The starting design is an antibody Fv set against a FimD/PapC C-terminal domain-containing protein from Enterobacter agglomerans.

Target sequence: MPTAGAIIPVKFKIRVGAKAIITLLQPDSTKVPFGSVVRISSDSGNEGIVDNDGKVYMSGLPPEGNLTVIGKTQSLKCPYHLIKNDEAHGLNFFTAKCK

Starting design: VH: EVQLVESGGGLVQPKGSLKLSCAASGFTSSNDAGNWVRQAPGKGLEWVARIAGELENYATYYADSVKDRFTISRDDSQSMLYLQMNNLKTEDTAMYYCVRQIVIEGEGYVIDDGFYWGQGTLVTVSA VL: DIQMTQSTSSLSASLGDRVTISCRASQDVFQALNWYQQKPDGTVKVLIYYANRLQSGVPSRFSGSGSGTDYSLTISNLEQEDIATYFCQQVFRYPFTFGGGTKLEIK

Modelled complex:
Amino acid sequence: MPTAGAIIPVKFKIRVGAKAIITLLQPDSTKVPFGSVVRISSDSGNEGIVDNDGKVYMSGLPPEGNLTVIGKTQSLKCPYHLIKNDEAHGLNFFTAKCK
Amino acid sequence: EVQLVESGGGLVQPKGSLKLSCAASGFTSSNDAGNWVRQAPGKGLEWVARIAGELENYATYYADSVKDRFTISRDDSQSMLYLQMNNLKTEDTAMYYCVRQIVIEGEGYVIDDGFYWGQGTLVTVSA
Amino acid sequence: DIQMTQSTSSLSASLGDRVTISCRASQDVFQALNWYQQKPDGTVKVLIYYANRLQSGVPSRFSGSGSGTDYSLTISNLEQEDIATYFCQQVFRYPFTFGGGTKLEIK
Repeated sequence: MPTAGAIIPVKFKIRVGAKAIITLLQPDSTKVPFGSVVRISSDSGNEGIVDNDGKVYMSGLPPEGNLTVIGKTQSLKCPYHLIKNDEAHGLNFFTAKCK
Repeated sequence: EVQLVESGGGLVQPKGSLKLSCAASGFTSSNDAGNWVRQAPGKGLEWVARIAGELENYATYYADSVKDRFTISRDDSQSMLYLQMNNLKTEDTAMYYCVRQIVIEGEGYVIDDGFYWGQGTLVTVSA
Repeated sequence: DIQMTQSTSSLSASLGDRVTISCRASQDVFQALNWYQQKPDGTVKVLIYYANRLQSGVPSRFSGSGSGTDYSLTISNLEQEDIATYFCQQVFRYPFTFGGGTKLEIK
């Protein structure tokens, strides 16, 4: 009997784009709350969760665009532009102020 | 290239105070972050304090060992970083290094772009 | 606090060798890890920041690698001036802790 995984191909979603650790700030310069959901605005299926220090890991980032912090009553948009997003450097580290 | 020069170290008695300065030359930004790091004689390195840049509203952070005794501050018009040290203890004896984290700025965001160290200034706390 | 471990406290190597210095974090630091060189006179220079980014003005014989909890500094073609103590530091989460250092000697 074939094992369920031995012959059946498994498809993985591959995201092309930069990787980053991002510190997200609310408009008042305080950190976005722990547990907030963040999406790449151009790819709504690409999500991250904010940690207890306002940081989120994202992959598949376009060279520039917006992140969206999902809120209960309103969402925040957080602009960025990666000046040096070449894959040889791995993770990018930046801080974005949302509006 | 950013260069950093610390000053203000010296000999001080326990419970005394001292203010360290760090002068930066080269291009600096109000969004750079400043740090102090210390090394006690014969010991390893210990992070002491950080002051964030303007985008983060100059938020400050301290190691537990110095909290409520030390105050980090900055004067961007003079490209200066400071460490006010109060109620000094013998365990505060160390070489103190200024460390600056530089950024590339955009509209509403900053990207981390390197770290620079000064040469250090010696603080000795002795009765 | 994140503990940083440099399991080798002292290392001897010959001129021209390739040496690798290791650093392990007690939890993922997401490549927010720097490497520093402290010369015997106490001066400290940044070699590598954010795991693999070469600081401006540093010779290309220095390189950094790693991810997660395991990181390495590699020095190729070892030179006399590389006699120093090498420290790693995580800059991901406060307090920004250092490894204990690895002293490199030329035999």

Numbering runs sequentially along each chain, with H: marking the heavy chain, L: the light chain, and no prefix the target. Every structure and binding effect here comes from calculation, not experiment.

CDR-H3 lies along a target strand, where H:Gly108, H:Val110 and H:Asp112 form backbone hydrogen bonds with Lys97, Thr95 and Phe93. CDR-H2 rests on Leu25, while the light chain covers Ile21, His89 and Phe93 and reaches Asp51.

What happens when L:phenylalanine 30 goes to tryptophan in CDR-L1? Predicted affinity is higher, and this mutant becomes the running best. Phenylalanine packs on Ile21, while the broader indole ring reaches Tyr57 as well. The added nonpolar contact probably outweighs a hydrogen bond lost between L:Arg93 and Asn52.

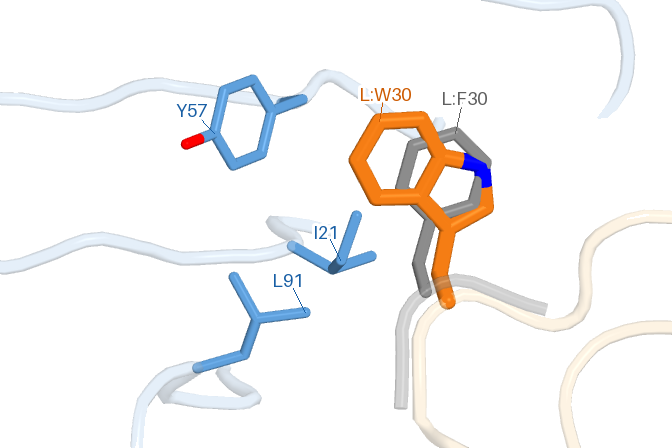
L:phenylalanine 30 to tryptophan near Ile21, Tyr57 and Leu91, with the old side chain gray, the new one orange and target residues blue. The close-ups each come from a single predicted structure, whose polar contacts are dashed; the text goes by what most predictions agree on, which may be fewer bonds.

How about H:glutamate 56 to glutamine in CDR-H2? This is predicted to diminish binding sharply. Glutamate lies against Leu25 and Thr95, but the mutant has no reliable placement on the target. Glutamine keeps the shape and drops the charge, and these contacts do not explain so large an effect.

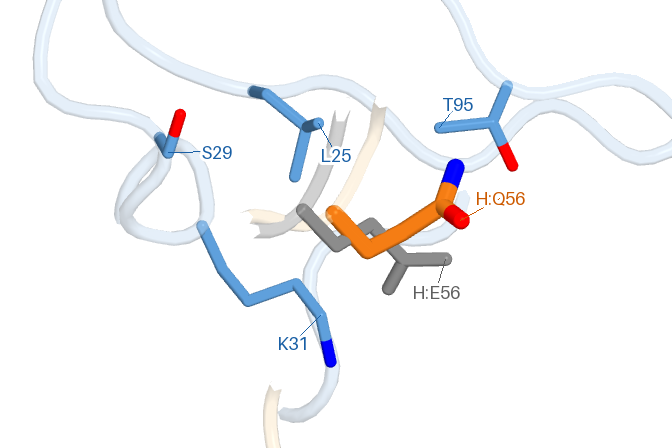
H:glutamate 56 to glutamine, overlaid on the earlier pose, near Leu25, Ser29, Lys31 and Thr95.

What if we combine H:leucine 55 to tyrosine, H:tyrosine 109 to arginine, H:valine 110 to phenylalanine and H:aspartate 112 to asparagine? Predicted affinity is far lower. The original residues cover Leu25 and Tyr80 and pair with the target strand, whereas the mutant finds no dependable pose. Extra bulk or altered charge could disturb that fit, but no single mutation can be blamed.

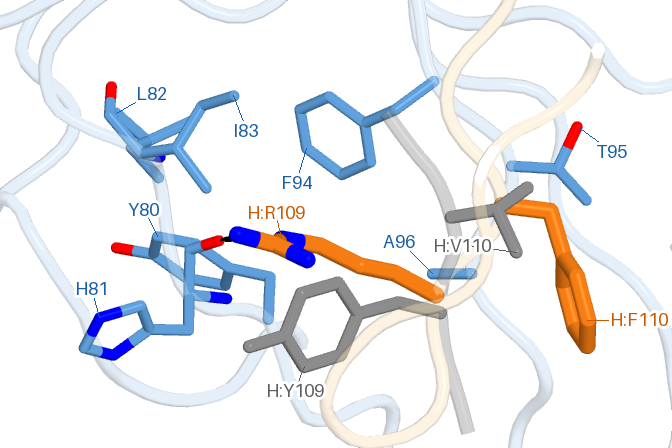
H:tyrosine 109 to arginine and H:valine 110 to phenylalanine beside Tyr80, His81, Phe94 and Thr95.

What does H:leucine 55 to proline do in CDR-H2? It is predicted to diminish binding greatly. Leucine packs against Leu25, Thr95 and Lys97, while proline keeps only the backbone hydrogen bond to Ser29. The binder shifts and L:Asn52 loses His89, suggesting that leucine's packing helps seat the whole Fv.

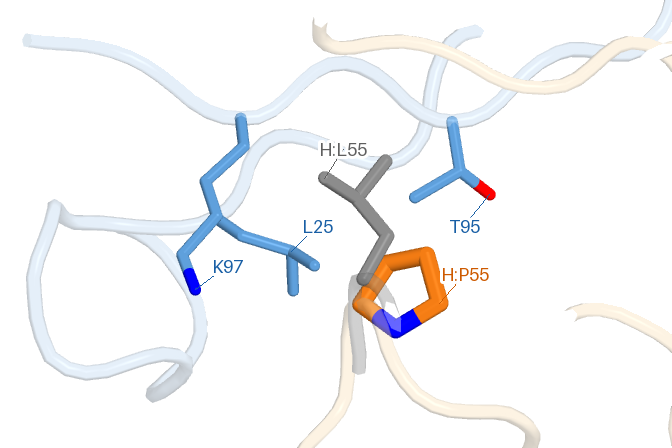
H:leucine 55 to proline near Leu25, Thr95 and Lys97.

And L:tyrosine 50 to aspartate, in CDR-L2? Predicted affinity is much lower. Tyrosine sits against Phe93, and with aspartate no trustworthy pose emerges. A short, charged side chain is probably a poor cover for that aromatic ring.

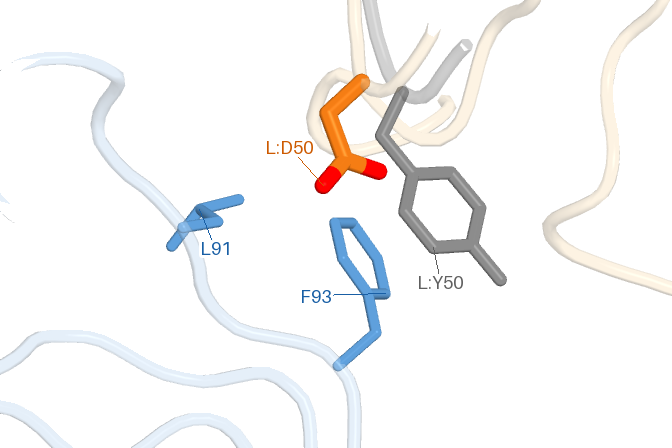
L:tyrosine 50 to aspartate, overlaid on the earlier pose, near Leu91 and Phe93.

What follows from L:arginine 93 to isoleucine in CDR-L3? The mutation is predicted to diminish binding severely. In the running best, arginine forms salt bridges with Asp51 and Asp53, an acidic patch to which isoleucine offers neither charge nor reach. It makes no lasting contact, the pose moves, and L:Asn52 and L:Phe92 let go of His89 and Lys55.

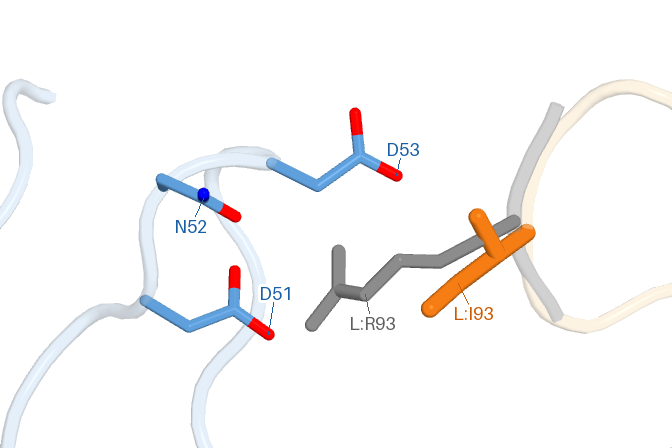
L:arginine 93 to isoleucine near Asp51, Asn52 and Asp53.

What about H:aspartate 113 to arginine in CDR-H3? It is predicted to boost binding and joins the tryptophan in the running best. Aspartate has no stable partner on the target, but the longer, positive arginine forms a salt bridge with Asp86, the likely source of the gain. H:Ile111 also regains packing on Ile83, while L:Asn52 loses its packing on His89.

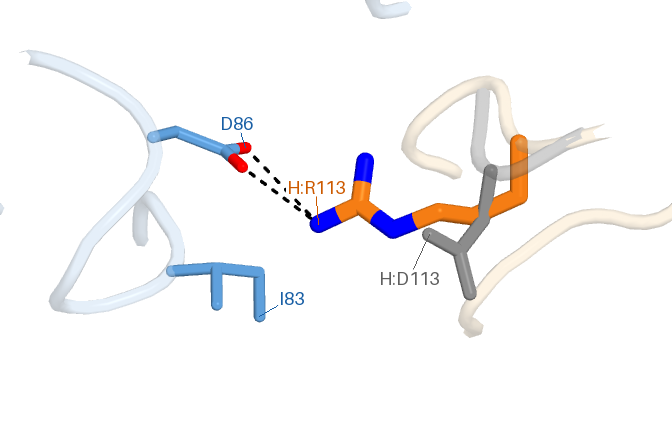
H:aspartate 113 to arginine near Ile83 and Asp86.

Where do H:isoleucine 104 to valine, H:glutamate 107 to arginine, L:tyrosine 50 to phenylalanine and L:arginine 53 to proline take us together? Predicted affinity is far lower. The first three positions keep their contacts with Ile83, Pro79 (a faint one) and Phe93. Proline, however, gives up arginine's salt bridge to Asp86, its packing on His89 and its hydrogen bond to the Leu91 backbone, and L:Asn52 loses its bond to His89. That makes proline the leading suspect, though it is not tested alone.

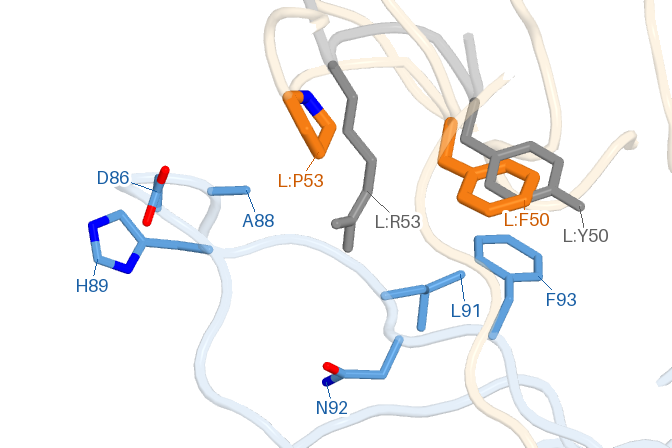
L:arginine 53 to proline and L:tyrosine 50 to phenylalanine near Asp86, His89, Leu91 and Phe93.

Does L:asparagine 52 to lysine in CDR-L2 change anything? Predicted affinity is about the same, so the running best stands. Both residues hydrogen-bond to the His89 backbone. Lysine also packs on His89, but L:Arg53 stops doing so, which may amount to an even trade.

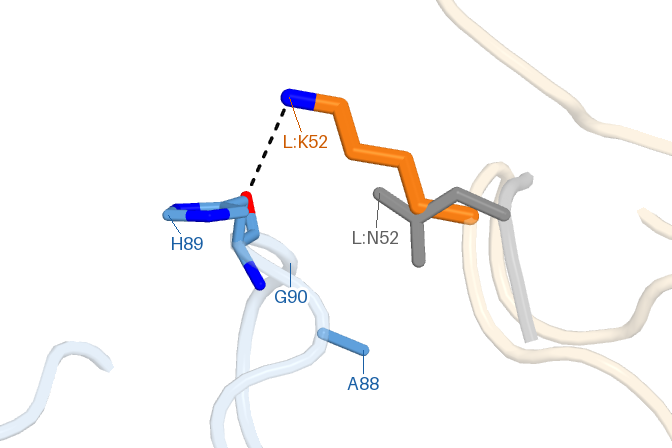
L:asparagine 52 to lysine near Ala88, His89 and Gly90.

What is the effect of L:tyrosine 94 to asparagine in CDR-L3? It leaves predicted affinity essentially unchanged and is not kept. Tyrosine only grazes Asp53 and asparagine makes no persistent contact, so there seems to be little to lose.

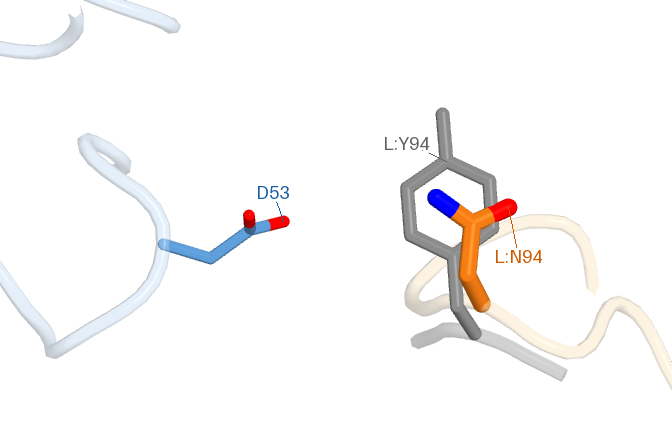
L:tyrosine 94 to asparagine near Asp53.

How does H:leucine 55 to asparagine fare? Predicted affinity is much lower, and the mutant has no convincing pose. Asparagine is near leucine in size but polar, so it presumably cannot replace the nonpolar packing on Leu25, Thr95 and Lys97.

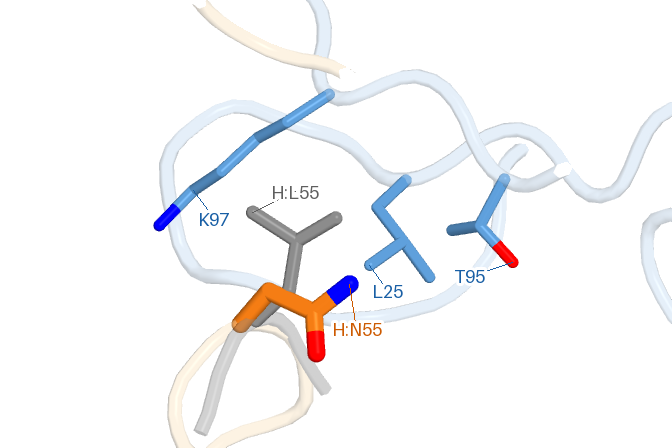
H:leucine 55 to asparagine near Leu25, Thr95 and Lys97.

Suppose H:isoleucine 111 goes to lysine in CDR-H3: what then? This is predicted to diminish binding greatly. Isoleucine nestles against Ile83 and Phe94, while lysine keeps Phe94, leaves Ile83 and hydrogen-bonds to Asn92. Next door, H:Asp112 loses its backbone bond and packing with Phe93, and H:Arg113 loses its salt bridge. A charge in this hydrophobic spot seems to unseat the adjoining stretch of loop.

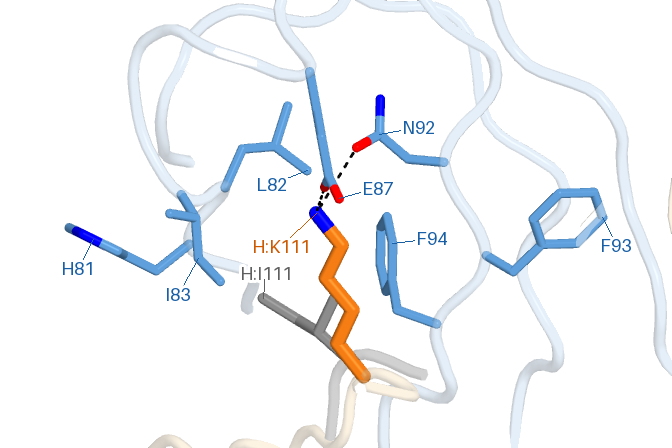
H:isoleucine 111 to lysine near Ile83, Asn92, Phe93 and Phe94.

What comes of combining H:leucine 55 to isoleucine, H:glutamate 56 to glutamine, H:valine 110 to threonine and L:tyrosine 94 to glutamate? Together they are predicted to boost binding, and all four enter the running best. Isoleucine preserves leucine's contacts, glutamine still rests on Leu25, and threonine keeps the backbone bond to Thr95. L:Glu94 sits near the like-charged Asp53, which would normally be unfavorable. These contacts do not explain the gain, and no one mutation can take the credit. The same glutamine fares very poorly alone in an earlier background, so context evidently matters.

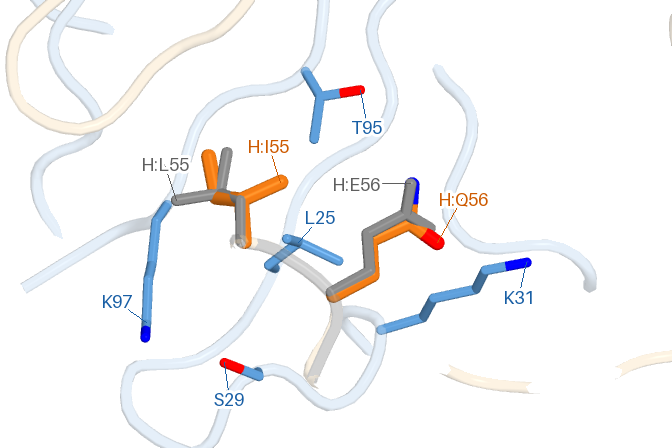
H:leucine 55 to isoleucine and H:glutamate 56 to glutamine near Leu25, Ser29, Thr95 and Lys97.

What if H:isoleucine 55 to leucine comes with H:asparagine 57 to isoleucine, L:glutamine 31 to arginine and L:glutamate 94 to arginine? Predicted affinity is far lower, with no reliable pose. Beforehand, H:Asn57 brushes Ser29 and L:Gln31 packs on Leu91. Leucine serves well at H:55 in earlier designs, and arginine at L:94 would seem to suit Asp53, but the cause cannot be separated from the combination.

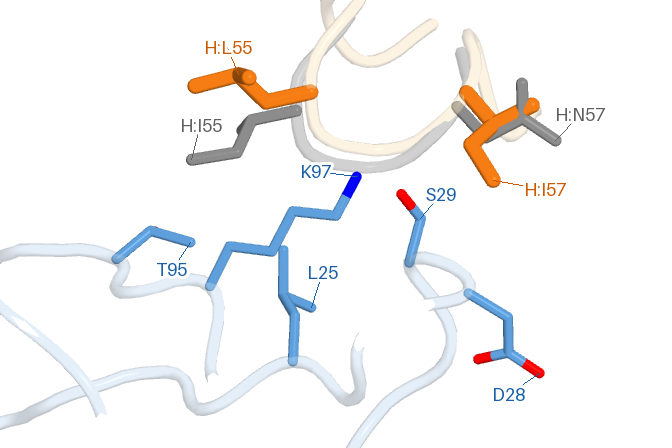
H:isoleucine 55 to leucine and H:asparagine 57 to isoleucine, overlaid on the earlier pose, near Leu25, Asp28 and Ser29.

How about H:isoleucine 55 to serine? Predicted affinity is lower. The backbone bond to Ser29 survives, but small, polar serine no longer packs on Leu25, Thr95 or Lys97. New hydrogen bonds from H:Asn57 to the Asp28 backbone and from H:Tyr61 to Lys31 apparently do not make up for that.

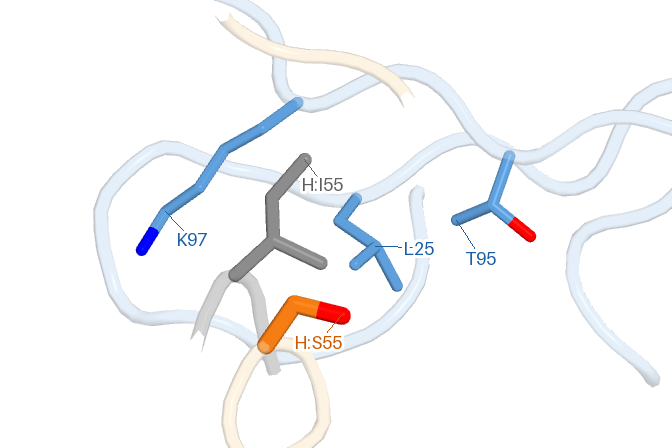
H:isoleucine 55 to serine near Leu25, Thr95 and Lys97.

What does H:tyrosine 109 to glutamine do in CDR-H3? It is predicted to diminish binding. Tyrosine spreads over Tyr80, His81 and Ala96, whereas glutamine packs on Tyr80 and Phe94 and hydrogen-bonds to the His81 backbone. H:Tyr61 gains a bond to Lys31, but H:Ile111 loses Leu82 and L:Ala32 loses Phe93. The broad ring probably fits this surface better than a flexible amide.

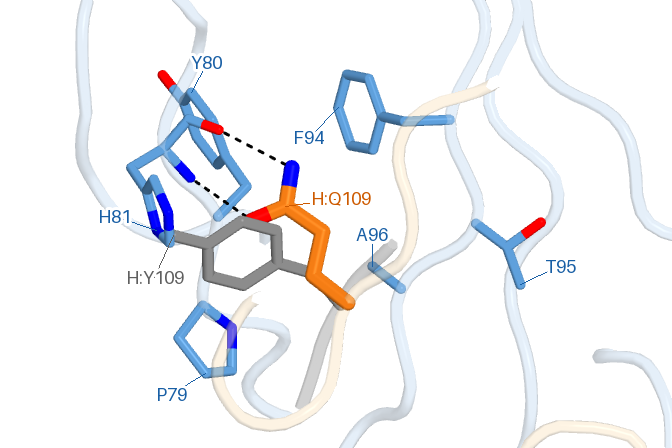
H:tyrosine 109 to glutamine near Tyr80, His81, Phe94 and Ala96.

What happens with H:threonine 110 to serine, L:asparagine 52 to alanine, L:phenylalanine 92 to valine and L:arginine 93 to lysine together? Predicted affinity is much lower. Serine keeps the backbone bond to Thr95, but alanine cannot hold the His89 backbone, and valine only skims Asp53 and Lys55 where phenylalanine packs on Lys55. L:Arg93 is by now in only faint contact with Asn52 and Asp53, and lysine just brushes Asn52. Several losses may add up, though none is isolated.

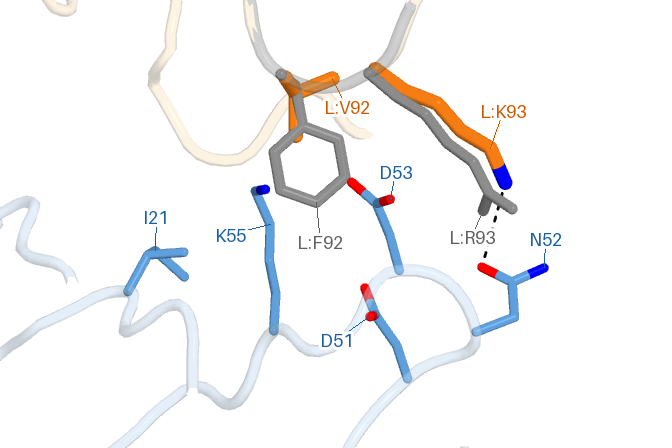
L:phenylalanine 92 to valine and L:arginine 93 to lysine near Asn52, Asp53 and Lys55.

The best design overall carries L:Trp30, H:Arg113 and the jointly introduced H:Ile55, H:Gln56, H:Thr110 and L:Glu94. Its predicted affinity is far higher than that of the start, and its interface is modelled with confidence.

Final design: VH: EVQLVESGGGLVQPKGSLKLSCAASGFTSSNDAGNWVRQAPGKGLEWVARIAGEIQNYATYYADSVKDRFTISRDDSQSMLYLQMNNLKTEDTAMYYCVRQIVIEGEGYTIDRGFYWGQGTLVTVSA VL: DIQMTQSTSSLSASLGDRVTISCRASQDVWQALNWYQQKPDGTVKVLIYYANRLQSGVPSRFSGSGSGTDYSLTISNLEQEDIATYFCQQVFREPFTFGGGTKLEIK

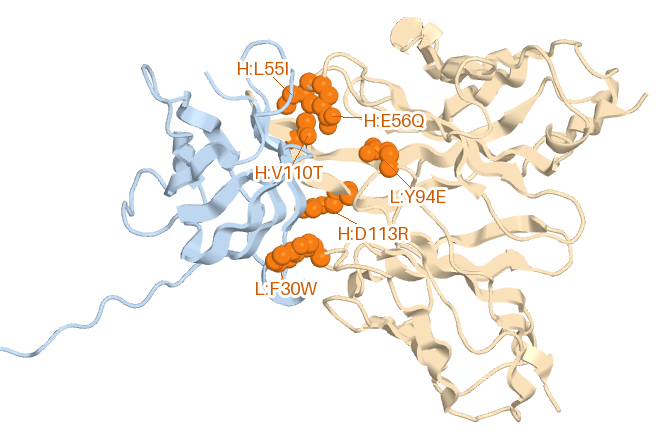
The whole final complex, with the target pale blue, the binder pale orange and side chains that differ from the start as orange spheres.

So what does this target want? The predictions favor a CDR-H3 that pairs with the backbone from Phe93 to Lys97, with an aromatic ring at H:109 over Tyr80 and His81 and a hydrophobic side chain at H:111 against Ile83 and Phe94. They favor leucine or isoleucine at H:55 on Leu25, tryptophan at L:30 across Ile21 and Tyr57, and an aromatic ring at L:50 on Phe93. Arginine suits H:113 opposite Asp86 and L:93 near Asp51 and Asp53, and is probably worth keeping at L:53. L:52 accepts either asparagine or lysine as a donor to the His89 backbone, and L:94 looks tolerant.

The predictions disfavor proline or small polar residues at H:55, charge at the nonpolar contacts of H:111 and L:50, and a hydrophobic replacement at L:93. They also argue against trading close packing for a hydrogen bond, an exchange that repeatedly comes with lower predicted affinity.